The target is bacterial holo-[acyl-carrier-protein] synthase, which attaches a phosphopantetheine arm to acyl carrier protein.

Target sequence: MIFGIGTDIVRVGRMQEDLDRFGDRFSERILTSGELLDFRKNANKANFLARRFAAKEATVKAMGTGFRDGIQLHDIEVTHDAQGKPILAFHGRAQEFLQAKNIAVAHISLADEKDHAVAFVTLETN

Starting antibody Fv: VH: QVQLVQSGAEVKKPGASVKVSCKAFGYTFTSYDIHWVRQAPGQGLEWVGWIDPEDGETNYAQKFQGRVTMTRDTSISTAYMELSRLRSDDTAVYYCARSTKKRFPFDIWGQGTMVTVSS VL: DIQMTQSPSSVSASVGDRVTIACRASESVADFLNWYQQRPGKAPQLLIYAISTLQSGVPSRFSGSGSGTDFTLTINSLQPEDFATYYCQQSIFMPVTFGGGTKLEIK

Predicted structure:
């Protein structure tokens, strides 16, 4: 059963501006330590950040909460399966929320163009 | 016990420079960022910039680029903000404040330093 | 730069009243939304961080809510010490930006 859906669109230039001025200090505000490893390997750093910010925003929209009640950007992590498909991992308060609501499955799709990134997230209960 | 103590009030003429100090007590100085925020009389809060005391990395609001320099001396747990080519509209209370390095709120503020620029 | 818009710019209220203060960001600031209280002649003090988390020592009559771009500070049952100016702040994007402030005055 679908618990919720969320989508978000992020302007790449917004990420590029702060990345240019603040470097790692900016990316660390958005990315988990695991995501930072992937970020450092990625040639298109601003697009990477835009996709991750969009993913985390779309996730909390699908939860219906936004970032409140202790749910933080670092609680939501984009990982990949063996085939490179993006998969959401949940930590901290976000993980507790999913457990409390019996949310068993999360689906994510990511896309970007030169100027924008988009994320779409669906959450399912058993 | 955790506190930031700033230097005293300054009166300057246009074109001069001012250097405000901010001494940290009760915590490991290099573990937190230091931000500078100013407040003109009767006005709101305006961010000037920050410094990472560990390595001296700085970033300044574009409005102050070229006129502000932030430094620190880790041996005495003190941060400094120097503002040059002062104008009358630089008249404000200047605060230092600390934050955690990942972001975050300005949890401890200095008492403020009034800088008056008058001809 | 992210613009932070507070409303109202001032409010008159009585001890015991409930007051809400709104803050809107021009773009999403995720959970990097903080509130400060500034009493006359004093430095600002952290009140709430991460939208809704009360700083240590802050009374439970204060609460924060909202998400993304729209945020609210609520003070239930105003006390005499609550008459001050309140500022919201985003701390994810540089430059760090503050709302214009809301002055809370005794009626």
């Amino acid at each position: 059963m679908i618990f919720g859906i969320g989508t978000d669109i992020v302007r790449v230039g917004r990420m590029q501006e702060d990345l240019d001025r603040f470097g790692d200090r900016f990316s660390e505000r958005i990315l988990t330590s695991g995501e930072l490893l992937d970020f450092r390997k990625n040639a298109n750093k601003a697009n990477f950040l835009a996709r991750r910010f969009a993913a985390k925003e779309a996730t909390v929209k699908a939860m219906g909460t936004g970032f409140r009640d202790g749910i933080q950007l670092h609680d939501i992590e984009v990982t990949h399966d063996a085939q490179g498909k993006p998969i959401l991992a949940f930590h901290g308060r976000a993980q507790e929320f999913l457990q409390a609501k019996n949310i068993a499955v999360a689906h994510i799709s990511l896309a970007d163009e030169k100027d924008h990134a988009v994320a779409f997230v669906t959450l399912e209960t058993n | 016990q955790v506190q930031l103590v700033q230097s005293g009030a300054e009166v300057k003429k246009p074109g001069a420079s001012v250097k405000v100090s901010c001494k940290a007590f009760g915590y490991t100085f290099t573990s937190y960022d230091i931000h500078w925020v100013r407040q003109a009389p009767g006005q709101g809060l305006e961010w000037v910039g920050w410094i990472d005391p560990e390595d001296g990395e700085t970033n300044y609001a574009q409005k102050f680029q070229g006129r502000v320099t932030m430094t620190r001396d880790t041996s005495i747990s003190t941060a400094y903000m120097e503002l040059s080519r002062l104008r009358s509209d630089d008249t404000a209370v200047y605060y230092c404040a600390r934050s955690t390095k990942k972001r975050f709120p300005f949890d401890i503020w200095g008492q403020g330093t009034m800088v008056t620029v008058s001809s | 730069d992210i613009q932070m818009t507070q409303s109202p710019s001032s409010v008159s209220a009585s001890v015991g009243d409930r007051v809400t203060i709104a803050c809107r960001a021009s773009e999403s600031v995720a959970d990097f939304l903080n509130w400060y209280q500034q009493r006359p002649g004093k430095a600002p003090q952290l009140l709430i961080y991460a939208i809704s988390t009360l700083q240590s020592g802050v009374p439970s009559r204060f609460s924060g809510s909202g998400s993304g771009t729209d945020f609210t500070l609520t003070i239930n049952s105003l006390q005499p010490e609550d008459f001050a100016t309140y500022y919201c702040q985003q701390s994810i994007f540089m430059p760090v930006t503050f709302g214009g402030g809301t002055k809370l005055e005794i009626k």

The site spans helices bearing charged residues (R21, R25, R29, E57) and hydrophobic ones (F22, F26, F53, L73), plus a loop around F67. Binder residues are marked VH or VL and numbered sequentially along each chain; unmarked residues are the target's. All structures and binding outcomes here are computed rather than measured, and may be mistaken. Each mutant is made from, and compared with, the best design so far, called the template.

## Mutant 1

Q: Where does A to Y at VL position 30 land relative to the template?

A: Below it, by prediction. VL A30 sits against F53, F67 and L73. Tyrosine may be too bulky there, but the mutant yields no reliable structure to check. Alanine stays.

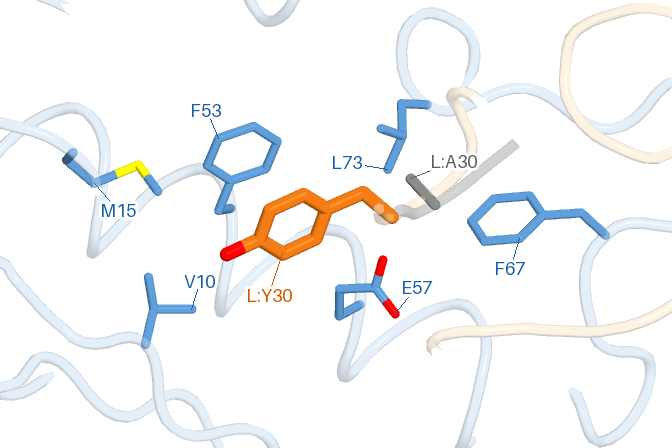
A (gray) to Y (orange) at VL position 30, with target F53, E57, F67 and L73 in blue. Here and below, any dashes link polar atoms that lie close in one sampled model; a bond that most other predictions lack is treated as absent in the text.

## Mutant 2

Q: With P to E at VH position 105 and A to L at VL position 30, would the binder hold on more firmly?

A: Yes, the predicted hold is firmer. VL L30 keeps F53 and L73, trades F67 for E57, and hydrogen-bonds to E57 through its backbone. Neither residue at VH position 105 touches the target consistently. Leucine plausibly fills the hydrophobic patch better, but neither swap can be credited alone. Both enter the template.

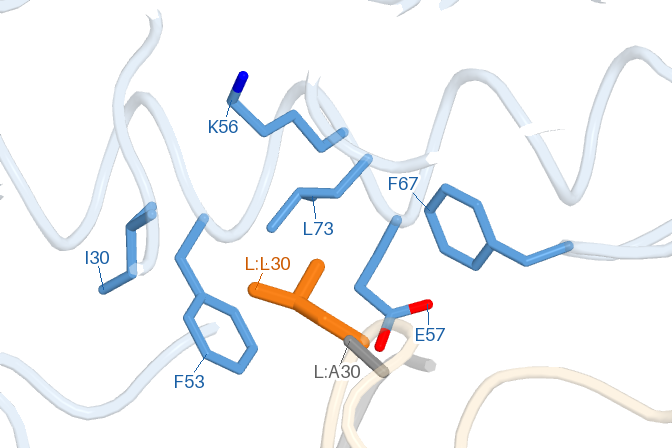
A to L at VL position 30, with target I30, F53, E57 and L73.

## Mutant 3

Q: How do R to P at VH position 103 and I to V at VL position 92 affect the favourability of binding?

A: Its computed favourability drops sharply. In the template, VH R103 has no stable contact, while VL I92 rests on F26 and I30 and bonds to R29 through its backbone. The mutant cannot be placed reliably, so contacts cannot apportion blame. Neither swap is kept.

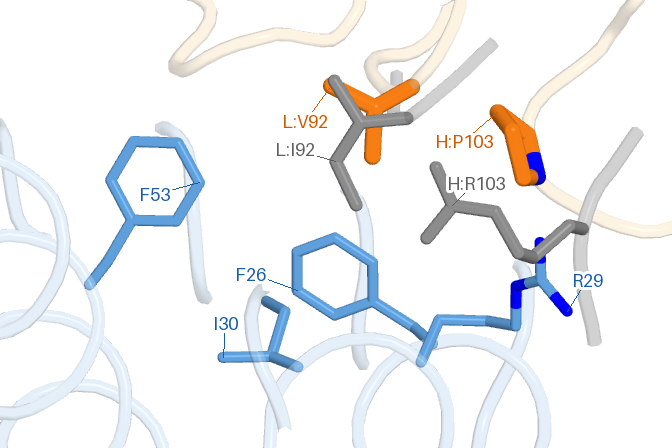
I to V at VL position 92 and R to P at VH position 103, with target F26, R29, I30 and F53.

## Mutant 4

Q: What happens to affinity with L to Y at VL position 30?

A: Predicted affinity falls steeply. Tyrosine retains F53 and E57 and reaches F67, but loses L73 and the backbone bond to E57. VL S28 also loses its hydrogen bond to E57, suggesting that the large ring displaces this loop. Leucine stays.

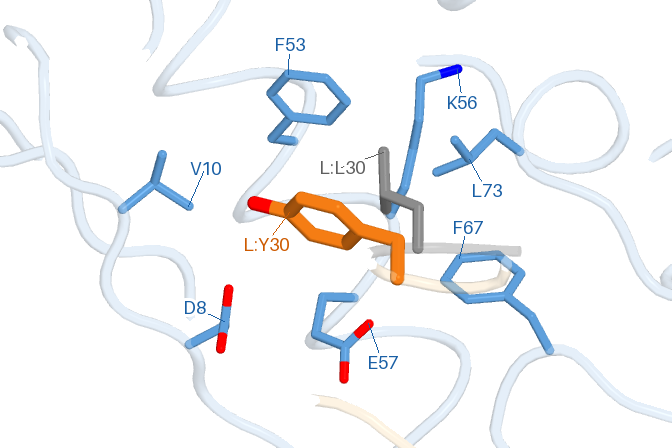
L to Y at VL position 30, with target F53, E57, F67 and L73.

## Mutant 5

Q: Weaker or stronger: the binder with S to Y at VL position 52?

A: Neither, as modelled. VL S52 touches R68 and hydrogen-bonds to the backbone of F67 and D69. Tyrosine lies against F67 and R68 and bonds to the backbone of G70 and I71, apparently an even trade. The template is unchanged.

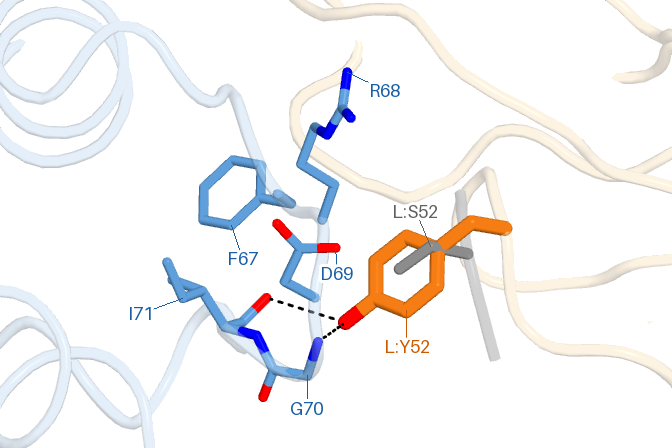
S to Y at VL position 52, with target residues F67 through I71.

## Mutant 6

Q: Is binding lost with L to M at VL position 30?

A: Yes, predicted binding declines. Methionine exchanges L73 for F67, and the hydrogen bonds from VL positions 28 and 30 to E57 disappear, as does that from VL D31 to L73. New bonds to R29 elsewhere seem not to compensate. Leucine's branched shape may matter beyond its hydrophobicity, and it stays.

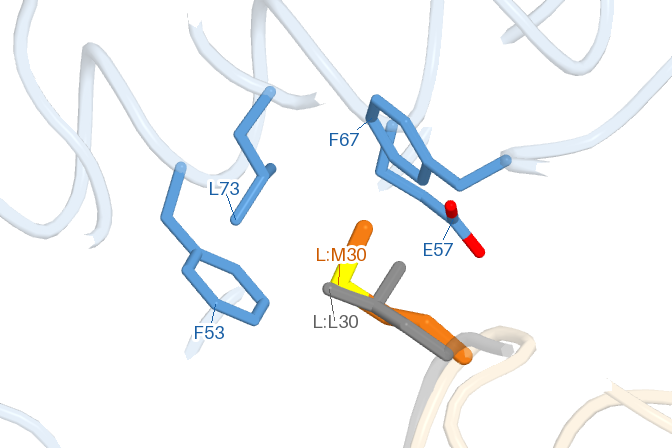
L to M at VL position 30, the old binder overlaid on the new pose, with target F53, E57, F67 and L73.

## Mutant 7

Q: Where do D to S at VL position 31 and M to L at VL position 94 leave the design?

A: Far below the template in the predictions. VL D31 contacts F67 and L73 and bonds to the L73 backbone; VL M94 touches F22 and bonds through its backbone to D18. Shortening one and branching the other could disturb both patches, but no dependable structure emerges to separate them. Both swaps are dropped.

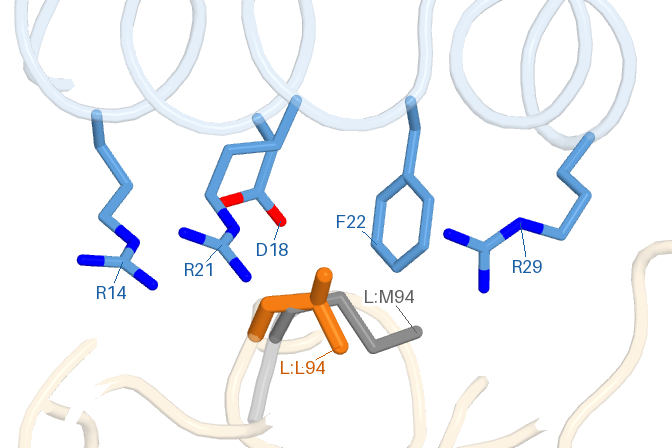
M to L at VL position 94, with target D18, R21, F22 and R29.

## Mutant 8

Q: Given R to Y at VH position 103, would the binder grip more firmly?

A: Yes, it is expected to. Arginine makes no lasting contact, and tyrosine only grazes R29, Q72 and L73. Neighbouring VH K102 gains hydrogen bonds to R29 and H74, although VH K101 comes near the like-charged R25. Removing a positive charge beside this arginine-rich surface may help, as may a resettled loop. The swap is carried forward.

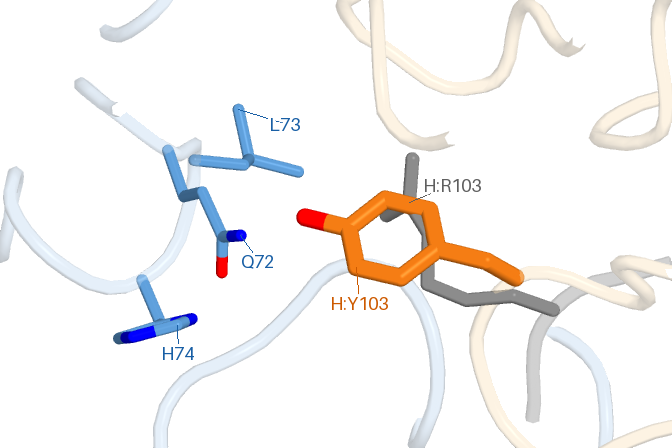
R to Y at VH position 103, with target Q72, L73 and H74.

## Mutant 9

Q: How does P to T at VL position 95 affect the favourability of binding?

A: It goes up, by prediction. Neither residue engages the target steadily, so the effect is probably indirect, perhaps through a freer backbone. VL S91 gains a hydrogen bond to R29, VH E57 meets F22, and VL I92 shifts from F26 to F53, while some packing on R29 and G66 lapses. Threonine joins the template.

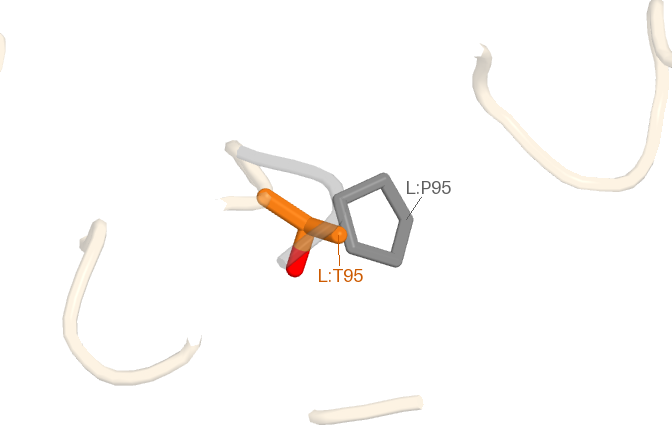
P to T at VL position 95, with no target residue near enough to draw.

## Mutant 10

Q: What happens to affinity with F to W at VL position 93?

A: Modelled affinity holds about steady. Both rings lie against R14, M15, F26 and F53, so the larger one seems to fit without finding new partners. Phenylalanine stays.

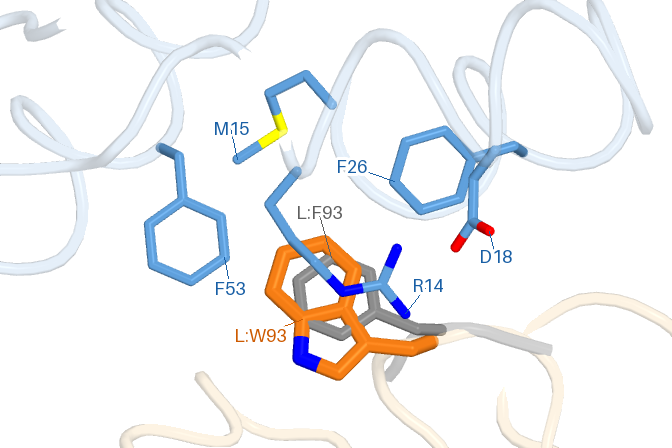
F to W at VL position 93, with target R14, M15, F26 and F53.

## Mutant 11

Q: Weaker or stronger: the binder with W to L at VH position 50?

A: Weaker, as predicted. VH W50 presses against F22, whereas leucine makes no persistent contact, and VH E57 loses F22 too. The broad aromatic ring probably supplies reach that leucine lacks. Tryptophan is retained.

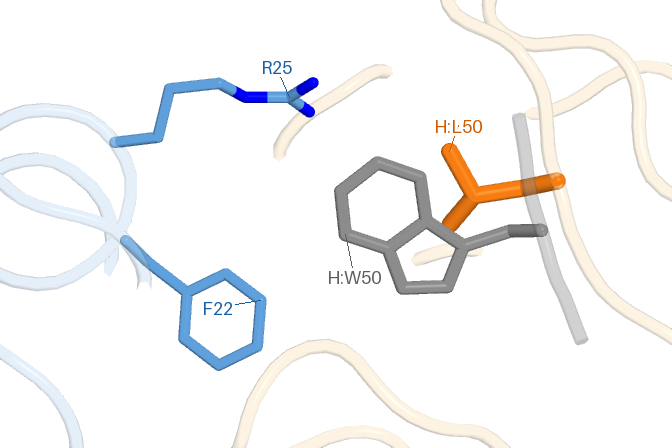
W to L at VH position 50, with target F22 and R25.

## Mutant 12

Q: Is binding lost with L to Y at VL position 30 in the present template?

A: Yes, computed binding declines. Tyrosine keeps F53, E57 and this time L73, but gives up I30. The hydrogen bonds from VL positions 28 and 30 to E57 again vanish, making them a likelier common cause than L73 packing. Leucine remains.

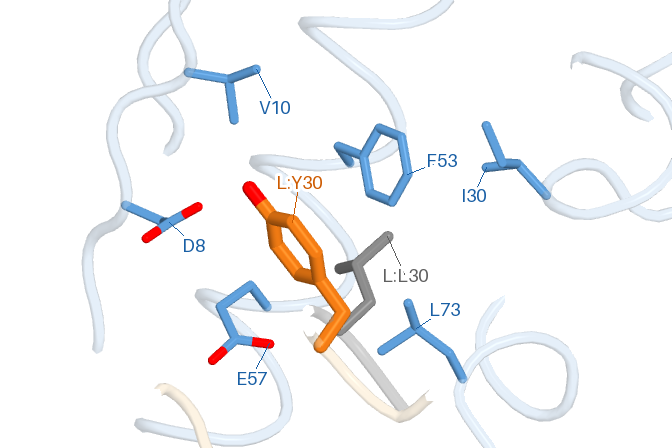
L to Y at VL position 30, with target I30, F53, E57 and L73.

## Mutant 13

Q: Where does S to D at VL position 52 land relative to the template?

A: Below it, as modelled. Aspartate still touches R68 but bonds to the backbone of D69 instead of G70, and VL A50 and VL T53 lose Q72. A negative charge near D69 may unsettle this edge of the interface. Serine stays.

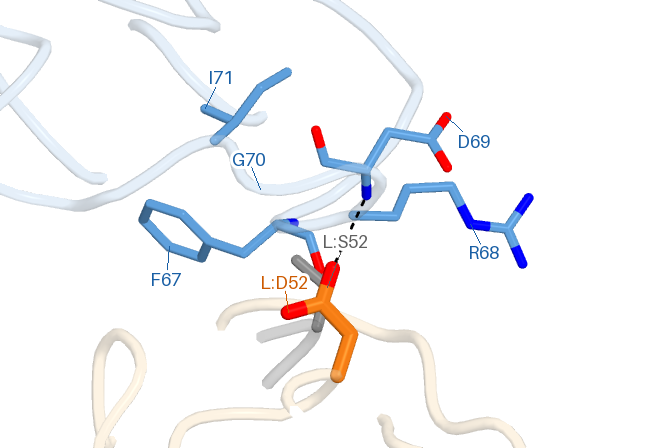
S to D at VL position 52, with target R68, D69 and G70.

## Mutant 14

Q: With I to V at VL position 92 alone, would the binder hold on more firmly?

A: No, the predicted hold is about the same. Both side chains touch F53, so isoleucine's extra carbon seems dispensable. This points to the VH proline as the problem in mutant 3, although the template has changed since. Isoleucine stays.

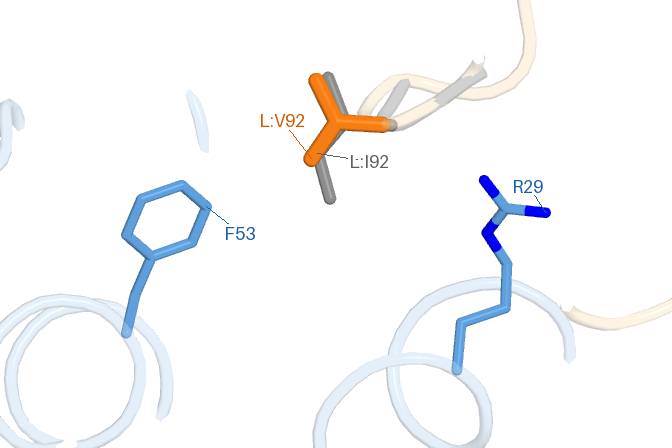
I to V at VL position 92, with target R29 and F53.

## What the target wants

The overall best is mutant 9, predicted to bind far better than the start. It carries VH Y103, VH E105, VL L30 and VL T95.

Final design: VH: QVQLVQSGAEVKKPGASVKVSCKAFGYTFTSYDIHWVRQAPGQGLEWVGWIDPEDGETNYAQKFQGRVTMTRDTSISTAYMELSRLRSDDTAVYYCARSTKKYFEFDIWGQGTMVTVSS VL: DIQMTQSPSSVSASVGDRVTIACRASESVLDFLNWYQQRPGKAPQLLIYAISTLQSGVPSRFSGSGSGTDFTLTINSLQPEDFATYYCQQSIFMTVTFGGGTKLEIK

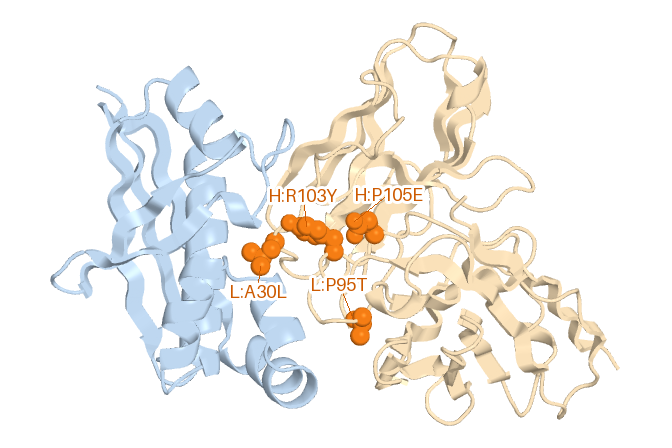
The final complex, target pale blue and binder pale orange, with side chains that differ from the start as orange spheres.

The predictions favor a medium, branched hydrophobe at VL position 30, where leucine meets I30, F53 and L73 while its loop stays hydrogen-bonded to E57. They favor a large aromatic at VH position 50 against F22, and accept either F or W at VL position 93 and I or V at VL position 92. VL position 52 suits a neutral hydroxyl that can bond to the target's loop backbone. VH D33 and VH D52 form salt bridges with R25, though no mutant tests them.

Positions with little direct contact also count: tyrosine is favored over arginine at VH position 103, and threonine over proline at VL position 95. The predictions argue against tyrosine or methionine at VL position 30, aspartate at VL position 52, leucine at VH position 50, the pairing of VL S31 with VL L94, and probably proline at VH position 103.